Fitting an antibody to a DprA winged helix domain

An acidic surface interspersed with hydrophobic side chains poses a chemical problem: a binder must cover the greasy patches without stranding carboxylates away from water or a hydrogen-bonding partner. Such was the helix-and-loop site on this target, a DprA winged helix domain-containing protein from Acidobacteriota. The binder was an antibody Fv. Every structure and outcome here was computed, and none was measured in an assay.

Target sequence: MNRLAAGWKMTAAQENVDMLTTDAHITDWLQLIRAEYLEMPGLRLTESQVQRLWGLDPATSQALLAALLDVKFLKRTRHGAYMRTDVS

Starting binder: VH: QVQLQESGGGLVNLGGSMTLSCVASGFPFRRLAMSWVRQTPEKTLELVAAISSDGSDTYYPDTLKGRVTISRDNAKKTLYLQMSSLNFEDTALYYCARIGRAVGALTYWGQGTTVTVSS VL: DIELTQSPPSLPVSLGDQVSISCRSSQSLLGSDGDTYLHWYLQKPGQSPKLVIYKVSNRASGVPDRFSGSGSGTDFTLKISRVAAEDLGLYFCSQQQDLVSTFGSGTKLEIK

A model of the two together, with the target as the first chain:
């Protein structure tokens, strides 16, 4: 079995640690990001602004925003920003 | 529910020292920068100190450097302000406030704790 | 250092009046990110300050639409179109750069 097909045992362990770290980070950051959008209803942020303002890597930012889209808390604007679905 | 509860104020002698505390709850305290802001008897607001979320960076106004120290304990969700060489101009209501990441503003302020410097 | 000059220091009003508060900065507040971190706080009698307007013109949650903010660069204005009793108190403009906050001297909105 080659590295690409089965993954590396060390790589699999690293991926599990990364997933656990990402889950802890996402939970914390989801609470914070939701709270800021609730406190500031007119907030509009692009993905790059989310990365910069919260100090997040692209993968974490994409996961957070995808989660908030999936539950229909946020929507995307035509200019690629994210805003609350219940705000015009 | 977000709460910031300041304590440690009171009457202190000229030249004395004191430590203020602020206990936070209802938000991820370890992820947000924090500030101490004071309101003088004339109602003027002044930044006293600020600290980054992990405590690695701090800010003090030049007029307060050397006698004020801000610190935090993220495990206890507590912010601290140590002041020494107190003078009459330090008489004020001291607020603990959090800095929002998205808006870059003081998005929540505690109730404040009063410091009165007397001779 | 950035200075904020706020005027007037006192605004005696009747309920229903339209009022404006001015905030002038000693230097441009336009950030390199294209945002302007100029904010307005209201401190009602006996209460802590609360954010009313953030980044020049955006209302915080629960702030009625009779509040509007405007301005750019060095000149900023808070307008209240029909003053209500719950609007009375002390207004501060403020700017934020990273950890550093500075405040205007305050404007007291009070009944004549």
């Amino acid at each position: 079995m080659n590295r690409l097909a089965a993954g590396w045992k060390m790589t699999a362990a690293q991926e599990n640690v990364d997933m656990l770290t990402t889950d802890a980070h996402i939970t914390d950051w989801l609470q914070l990001i939701r709270a800021e959008y609730l406190e500031m209803p007119g907030l509009r942020l692009t993905e790059s602004q989310v990365q910069r303002l919260w100090g997040l890597d692209p993968a974490t930012s994409q996961a957070l925003l995808a989660a908030l889209l999936d539950v229909k808390f946020l929507k995307r604007t035509r200019h690629g920003a994210y805003m609350r679905t219940d705000v015009s | 529910q977000v709460q910031l509860q300041e304590s440690g104020g009171g009457l202190v002698n000229l030249g004395g020292s004191m430590t203020l505390s602020c206990v936070a709850s209802g938000f991820p305290f370890r992820r947000l920068a924090m500030s101490w802001v004071r309101q003088t008897p004339e109602k003027t607001l002044e930044l006293v100190a600020a600290i980054s979320s992990d405590g690695s960076d701090t800010y003090y106004p030049d007029t307060l450097k050397g006698r004020v120290t801000i610190s935090r304990d993220n495990a206890k969700k507590t912010l601290y302000l140590q002041m020494s060489s107190l003078n009459f101009e330090d008489t004020a209501l001291y607020y603990c406030a959090r800095i929002g990441r998205a808006v870059g503003a003081l998005t929540y302020w505690g109730q404040g704790t009063t410091v009165t410097v007397s001779s | 250092d950035i200075e904020l000059t706020q005027s007037p220091p006192s605004l005696p009003v009747s309920l229903g009046d339209q009022v404006s508060i001015s905030c002038r900065s000693s230097q441009s507040l336009l950030g390199s990110d294209g945002d302007t971190y100029l904010h307005w706080y209201l401190q009602k009698p006996g209460q802590s300050p609360k954010l009313v307007i953030y980044k020049v013109s955006n209302r915080a949650s629960g702030v009625p639409d009779r509040f509007s903010g405007s301005g750019s660069g060095t000149d900023f204005t808070l307008k209240i179109s029909r003053v209500a009793a719950e609007d009375l108190g002390l207004y501060f403009c403020s700017q934020q750069q990273d950890l550093v906050s500075t405040f205007g001297s305050g404007t007291k909105l009070e009944i004549k």

Numbering runs sequentially along each chain, and residues without a heavy-chain or light-chain label belong to the target. At the start, heavy-chain CDR-H1 lay against target D28, W29, Q31 and L32, CDR-H3 reached E36, E39 and W54, and the light chain helped cover the loop around M40. Each design was compared with the baseline, the best design up to that point.

Were the binder to take on heavy-chain G100→T, the predicted result would be a loss of binding. This CDR-H3 glycine had only grazed target E36. Threonine packed against it, but the binder shifted, losing the contact of heavy-chain R101 with W29, the salt bridge from light-chain D33 to R52, and the hydrogen bond from light-chain Y54 to the L43 backbone. The local gain apparently did not cover those losses.

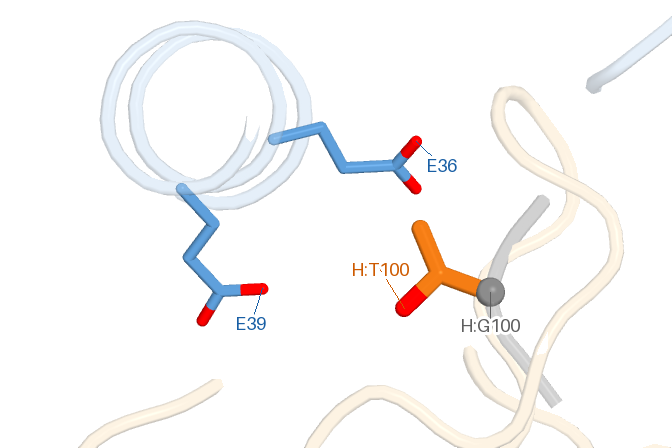
Heavy-chain G100→T beside target E36 and E39, with the old side chain gray, the new one orange and target residues blue. Dashes in these pictures mark polar contacts in a single prediction; some don't hold up in repeat predictions, and the text doesn't count them.

When heavy-chain R101→K was put into the binder, predicted affinity fell. In CDR-H3, arginine had rested against target W29 and W54 and hydrogen-bonded to the backbone of L53 and W54. Lysine kept only the W54 packing and the main-chain bond to E36. Heavy-chain G26 gained a bond to Q31, while the light-chain salt bridge to R52 disappeared. Charge alone seemed insufficient, perhaps because lysine lacks arginine's flat, multi-donor guanidinium group.

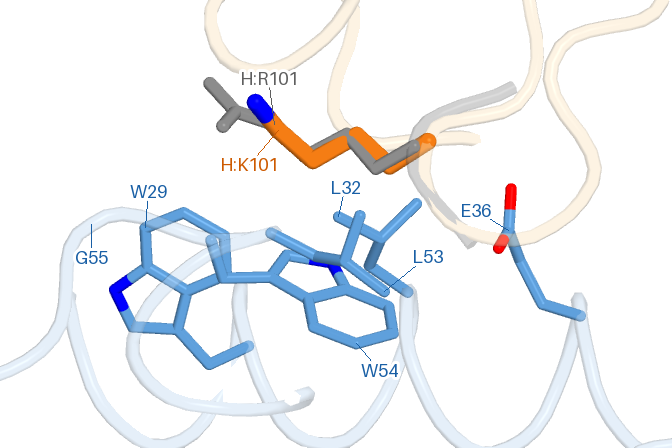
Heavy-chain R101→K with target W29, L32, E36, L53, W54 and G55.

Introduced into this binder, heavy-chain G26→L was a predicted setback for binding. The CDR-H1 glycine had scarcely reached target Q31. Leucine formed a backbone hydrogen bond to it, but its side chain found nothing to pack against. The contacts did not explain the decline.

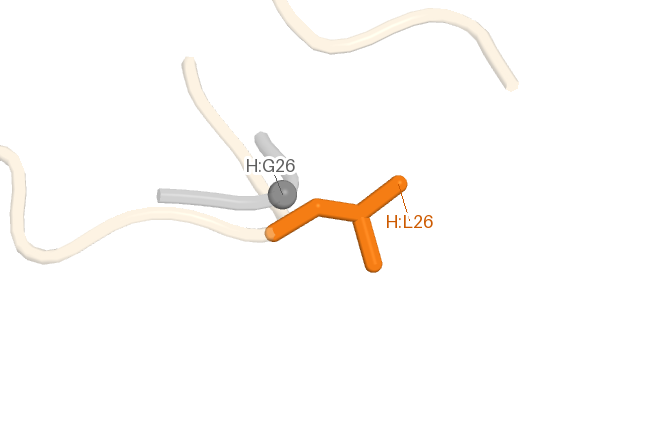
Heavy-chain G26→L, with no target residue near enough to be drawn.

When heavy-chain P28→W was introduced into the baseline, predicted binding was greatly weakened. Proline had fitted CDR-H1 against target D28, Q31 and L32, and with tryptophan no reliable bound arrangement emerged. A small, rigid ring probably suited this close approach to the helix better than a bulky indole.

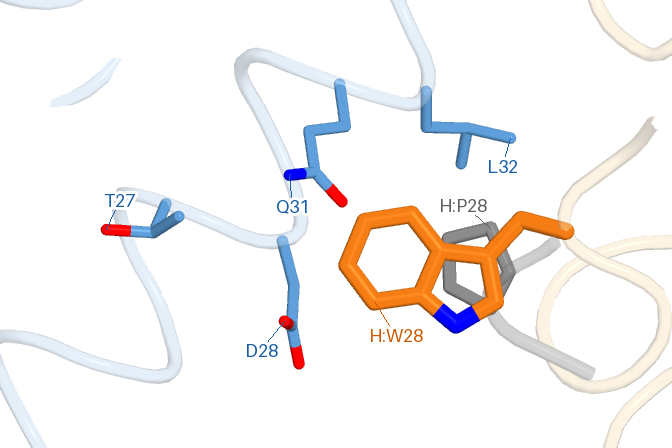
Heavy-chain P28→W with target T27, D28, Q31 and L32.

The next change was heavy-chain A102→V, and the modelled hold on the target was looser. This CDR-H3 alanine had touched target L43 and W54 while its backbone bonded to E36. Valine kept all that and added packing on E36 and L53. However, heavy-chain R101 lost its bond to the L53 backbone, heavy-chain T107 left M40, and light-chain Y54 lost its bond to L43. The extra bulk may have pushed its neighbors out of place.

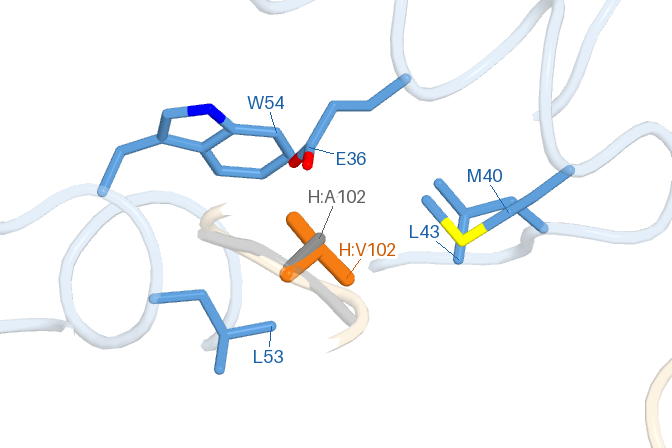
Heavy-chain A102→V with target E36, M40, L43, L53 and W54, the old binder overlaid on the new pose.

Were the binder to take on heavy-chain R101→G, a large loss of binding would be expected. Glycine removed the side chain that had reached target W29, L53 and W54, and the complex could no longer be modelled with confidence. Together with the lysine result, this suggested that arginine helped anchor CDR-H3, although added loop flexibility could also have contributed.

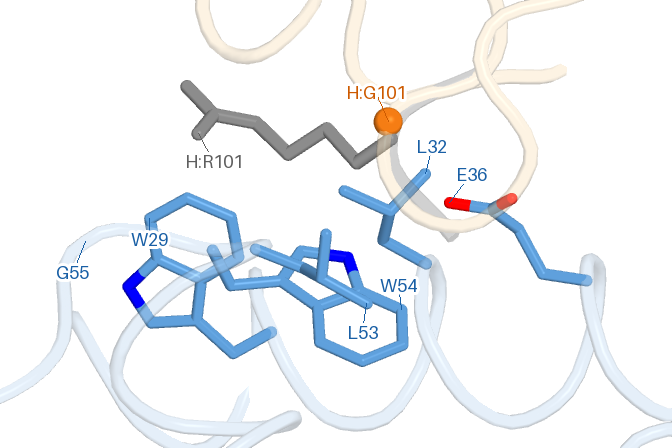
Heavy-chain R101→G overlaid on the earlier pose, with target W29, L32, E36, L53, W54 and G55.

When heavy-chain F27→V was put into the binder, predicted affinity fell sharply. The phenylalanine had made no consistent target contact, yet valine left the binder without a dependable pose. Direct contacts could not account for this. The residue here often supports CDR-H1 from within, and valine may have been too short for that job.

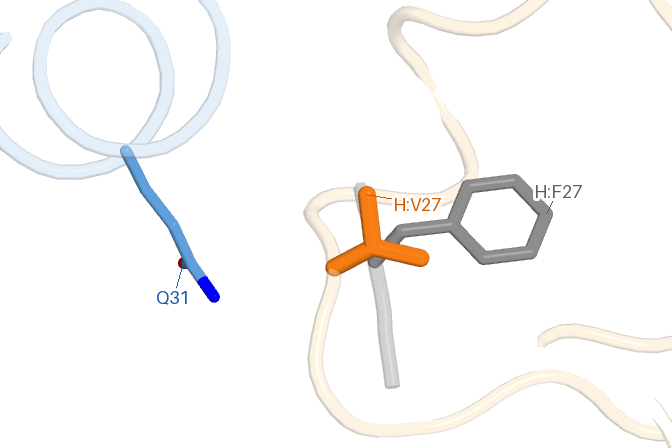
Heavy-chain F27→V near target Q31.

Introduced into this binder, light-chain Y54→L was a predicted improvement for binding. This framework tyrosine had packed on target M40 and hydrogen-bonded to the L43 backbone. Leucine gave up the bond but stayed on M40, and the binder resettled. Heavy-chain G26 and V103 gained backbone bonds to Q31 and E36, respectively, and light-chain K55 reached M40. Heavy-chain T107 and light-chain L51 left M40, and light-chain S61 stopped packing on E39. A smaller aliphatic side chain plausibly allowed a better overall fit around the methionine. This design became the baseline.

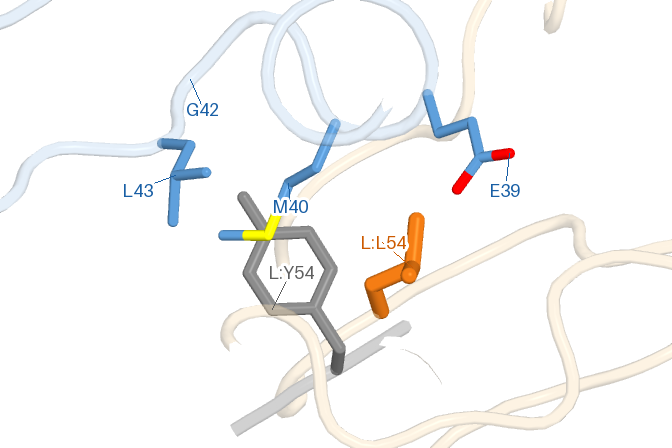
Light-chain Y54→L with target E39, M40, G42 and L43.

When light-chain K55→D was introduced into the baseline, predicted binding was weakened. Like the lysine, this CDR-L2 aspartate touched target M40, and it added a salt bridge to R3. In the shifted pose, heavy-chain R31 and S53 made polar contacts with E15 and heavy-chain V103 packed on E36, but heavy-chain P28 lost L32. The new polar pairs may have been worth little, since charged groups pay a price for shedding water.

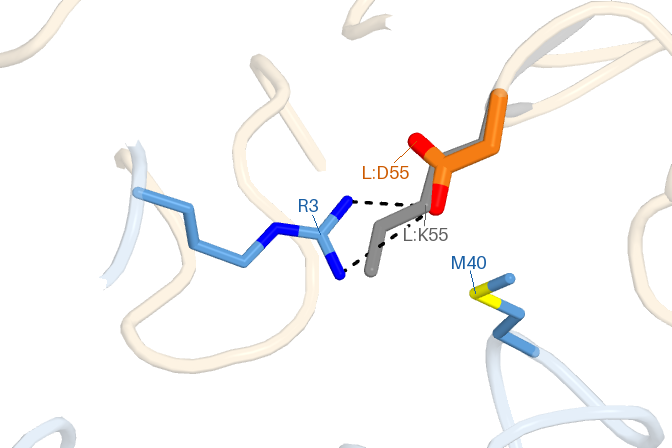
Light-chain K55→D with target R3 and M40, the old binder overlaid on the new pose.

The change heavy-chain R31→L made the modelled hold on the target tighter. In the baseline, this CDR-H1 arginine had lain against target H25, W29 and L32 and formed a salt bridge with D28. Leucine packed on D28, W29 and L32, and as the pose adjusted, heavy-chain R30 gained a hydrogen bond to H25. A nonpolar side chain probably suited the tryptophan and leucine better, while heavy-chain R30 remained available to partner D28. The change was carried forward alongside light-chain L54.

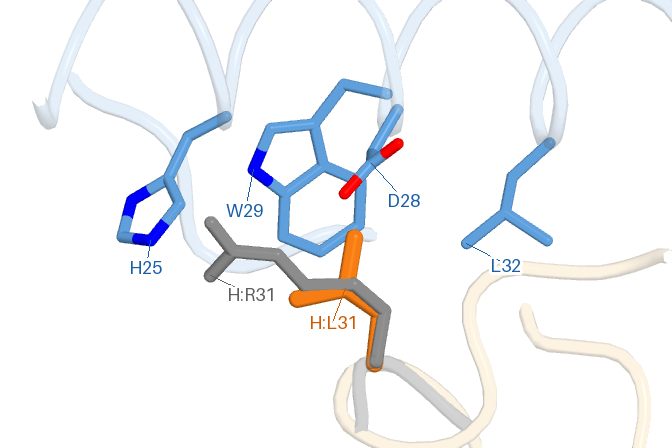
Heavy-chain R31→L with target H25, D28, W29 and L32.

Were the binder to take on heavy-chain R98→Y, essentially no change in binding would be predicted. The arginine at the base of CDR-H3 had formed a salt bridge with target E39, whereas tyrosine made no lasting contact. The binder moved, bringing light-chain L51 onto E39 and taking heavy-chain L31 off L32. The salt bridge therefore appeared dispensable, or at least replaceable. The baseline kept its arginine.

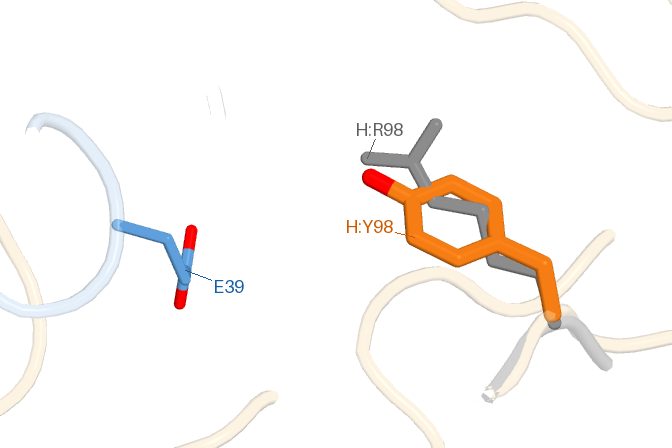
Heavy-chain R98→Y beside target E39.

When heavy-chain V103→I was put into the binder, predicted affinity held. Both CDR-H3 residues packed on target M40 and bonded to E36 through the backbone. Isoleucine also leaned on E36 and E39, so there seemed to be room for its extra carbon but little reward. Valine stayed.

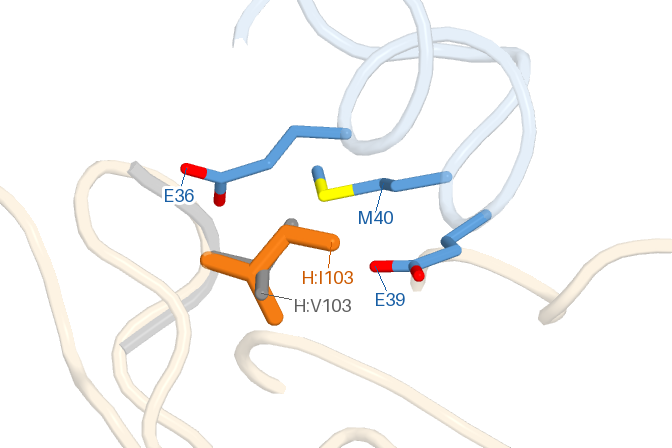
Heavy-chain V103→I with target E36, E39 and M40.

Introduced into this binder, light-chain L54→F was a predicted setback for binding. Phenylalanine still touched target M40, but heavy-chain A102 lost its contact with L45, heavy-chain V103 its bond to E36, and light-chain K55 its packing on M40. Those last contacts, to E36 and M40, had appeared when leucine replaced tyrosine. With both aromatics faring worse than leucine, the ring itself was the likely obstacle.

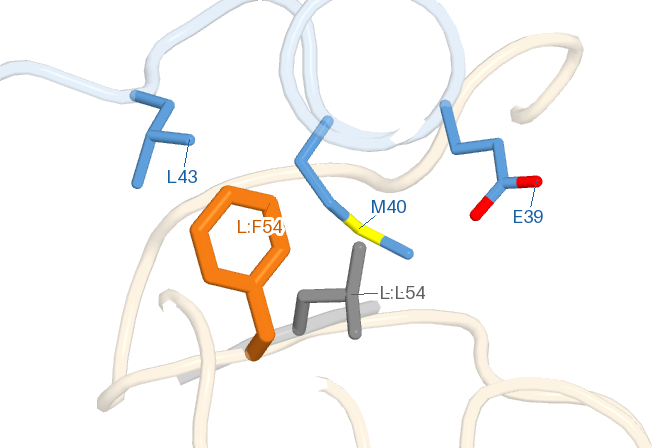
Light-chain L54→F with target E39, M40 and L43.

When heavy-chain F27→L was introduced into the baseline, predicted binding was left essentially unchanged. Phenylalanine had only brushed target Q31 in this baseline, while leucine packed on Q31 and A35. The pose shifted, with heavy-chain R98 and A102 gaining contacts to E36 and heavy-chain T107 to E39. Against that, heavy-chain L32 left target L32, and heavy-chain R101 lost its W29 packing and its bond to W54. The trade seemed even, and leucine may have been long enough to support CDR-H1 where valine was not. Phenylalanine was retained.

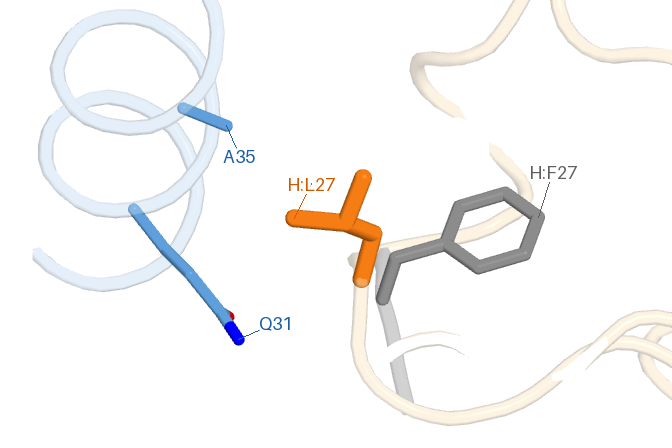
Heavy-chain F27→L with target Q31 and A35.

With the change heavy-chain G100→L, the modelled hold on the target was tighter. Where glycine had hardly met target E36, leucine spread across A35, E36 and E39. The binder shifted so that heavy-chain A102 and V103 also packed on E36, although heavy-chain R101 let go of W29 and W54. Even glutamates offer nonpolar surface along their carbon stems, and leucine probably covered it in a way that the shorter, polar threonine had not in the starting design. This became the new baseline.

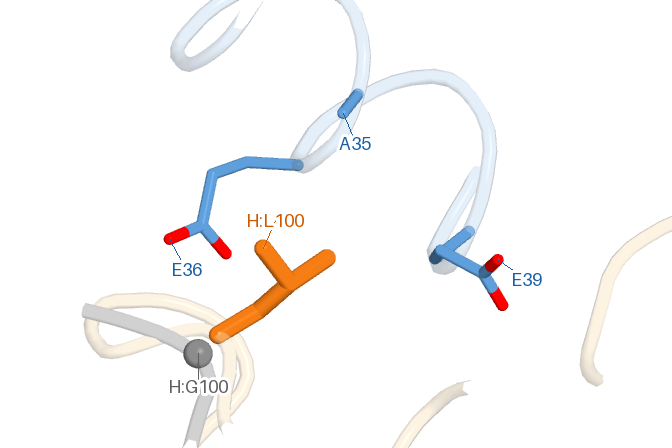
Heavy-chain G100→L with target A35, E36 and E39.

Were the binder to take on heavy-chain L100→H, the predicted result would be a severe loss of binding. Leucine's packing on target A35, E36 and E39 gave way to a complex with no trustworthy pose. Nearby carboxylates might seem to invite histidine, but its flat, polar ring apparently could not replace an aliphatic side chain here.

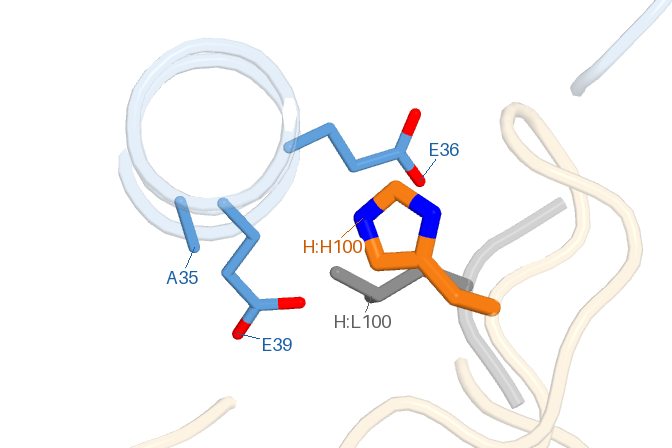
Heavy-chain L100→H with target A35, E36 and E39.

When heavy-chain R101→W was put into the binder, predicted affinity fell. Arginine had by now settled against target L53, still hydrogen-bonding to its backbone. Tryptophan kept the main-chain bond to E36 and packed on W54 in a shifted pose, but lost L53. Like lysine and glycine, it seemed unable to reproduce arginine's combination of reach and hydrogen bonding.

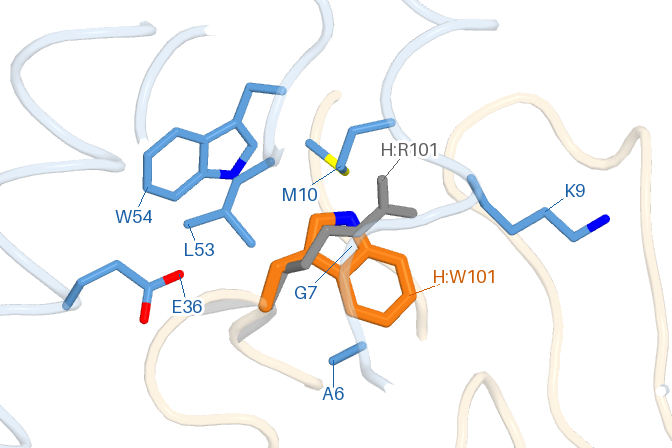
Heavy-chain R101→W with target A6, G7, K9, M10, E36, L53 and W54, the old binder overlaid on the new pose.

The best design overall carried light-chain Y54→L, heavy-chain R31→L and heavy-chain G100→L. It was predicted to bind far better than the start, with a confidently modelled interface.

Final binder: VH: QVQLQESGGGLVNLGGSMTLSCVASGFPFRLLAMSWVRQTPEKTLELVAAISSDGSDTYYPDTLKGRVTISRDNAKKTLYLQMSSLNFEDTALYYCARILRAVGALTYWGQGTTVTVSS VL: DIELTQSPPSLPVSLGDQVSISCRSSQSLLGSDGDTYLHWYLQKPGQSPKLVILKVSNRASGVPDRFSGSGSGTDFTLKISRVAAEDLGLYFCSQQQDLVSTFGSGTKLEIK

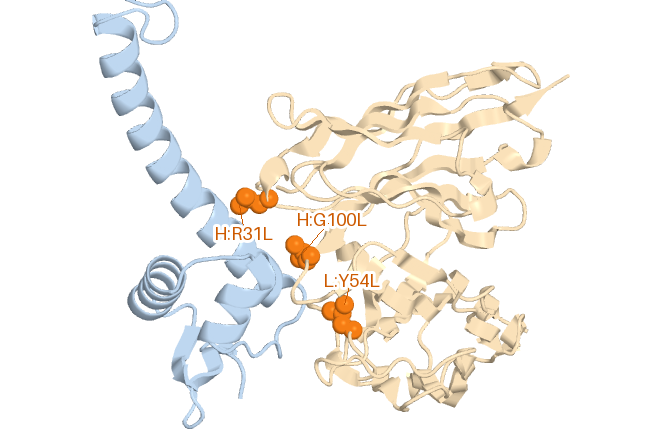
The final complex, with the target pale blue, the binder pale orange and side chains that differ from the start shown as orange spheres.

Against this target, the predictions favored aliphatic packing around a retained set of hydrogen bonds. Leucine was preferred at heavy-chain 31 against target W29 and L32, at heavy-chain 100 across A35, E36 and E39, and at light-chain 54 against M40. Heavy-chain 101 did best as arginine, bonding to the L53 backbone, while the main chain of heavy-chain 101 to 103 engaged E36. The compact heavy-chain P28 and A102 were worth keeping, as were heavy-chain G26 and light-chain K55. Heavy-chain 27 accepted phenylalanine or leucine, heavy-chain 103 valine or isoleucine, and heavy-chain 98 arginine or tyrosine.

The predictions disfavored aromatic rings at light-chain 54, aspartate at light-chain 55, added bulk at heavy-chain 28 or 102, valine at heavy-chain 27, and threonine or histidine at heavy-chain 100. Acidic as the site was, an extra salt bridge or contact was no guarantee of better predicted binding, and each change had to be weighed against what it did to the rest of the interface.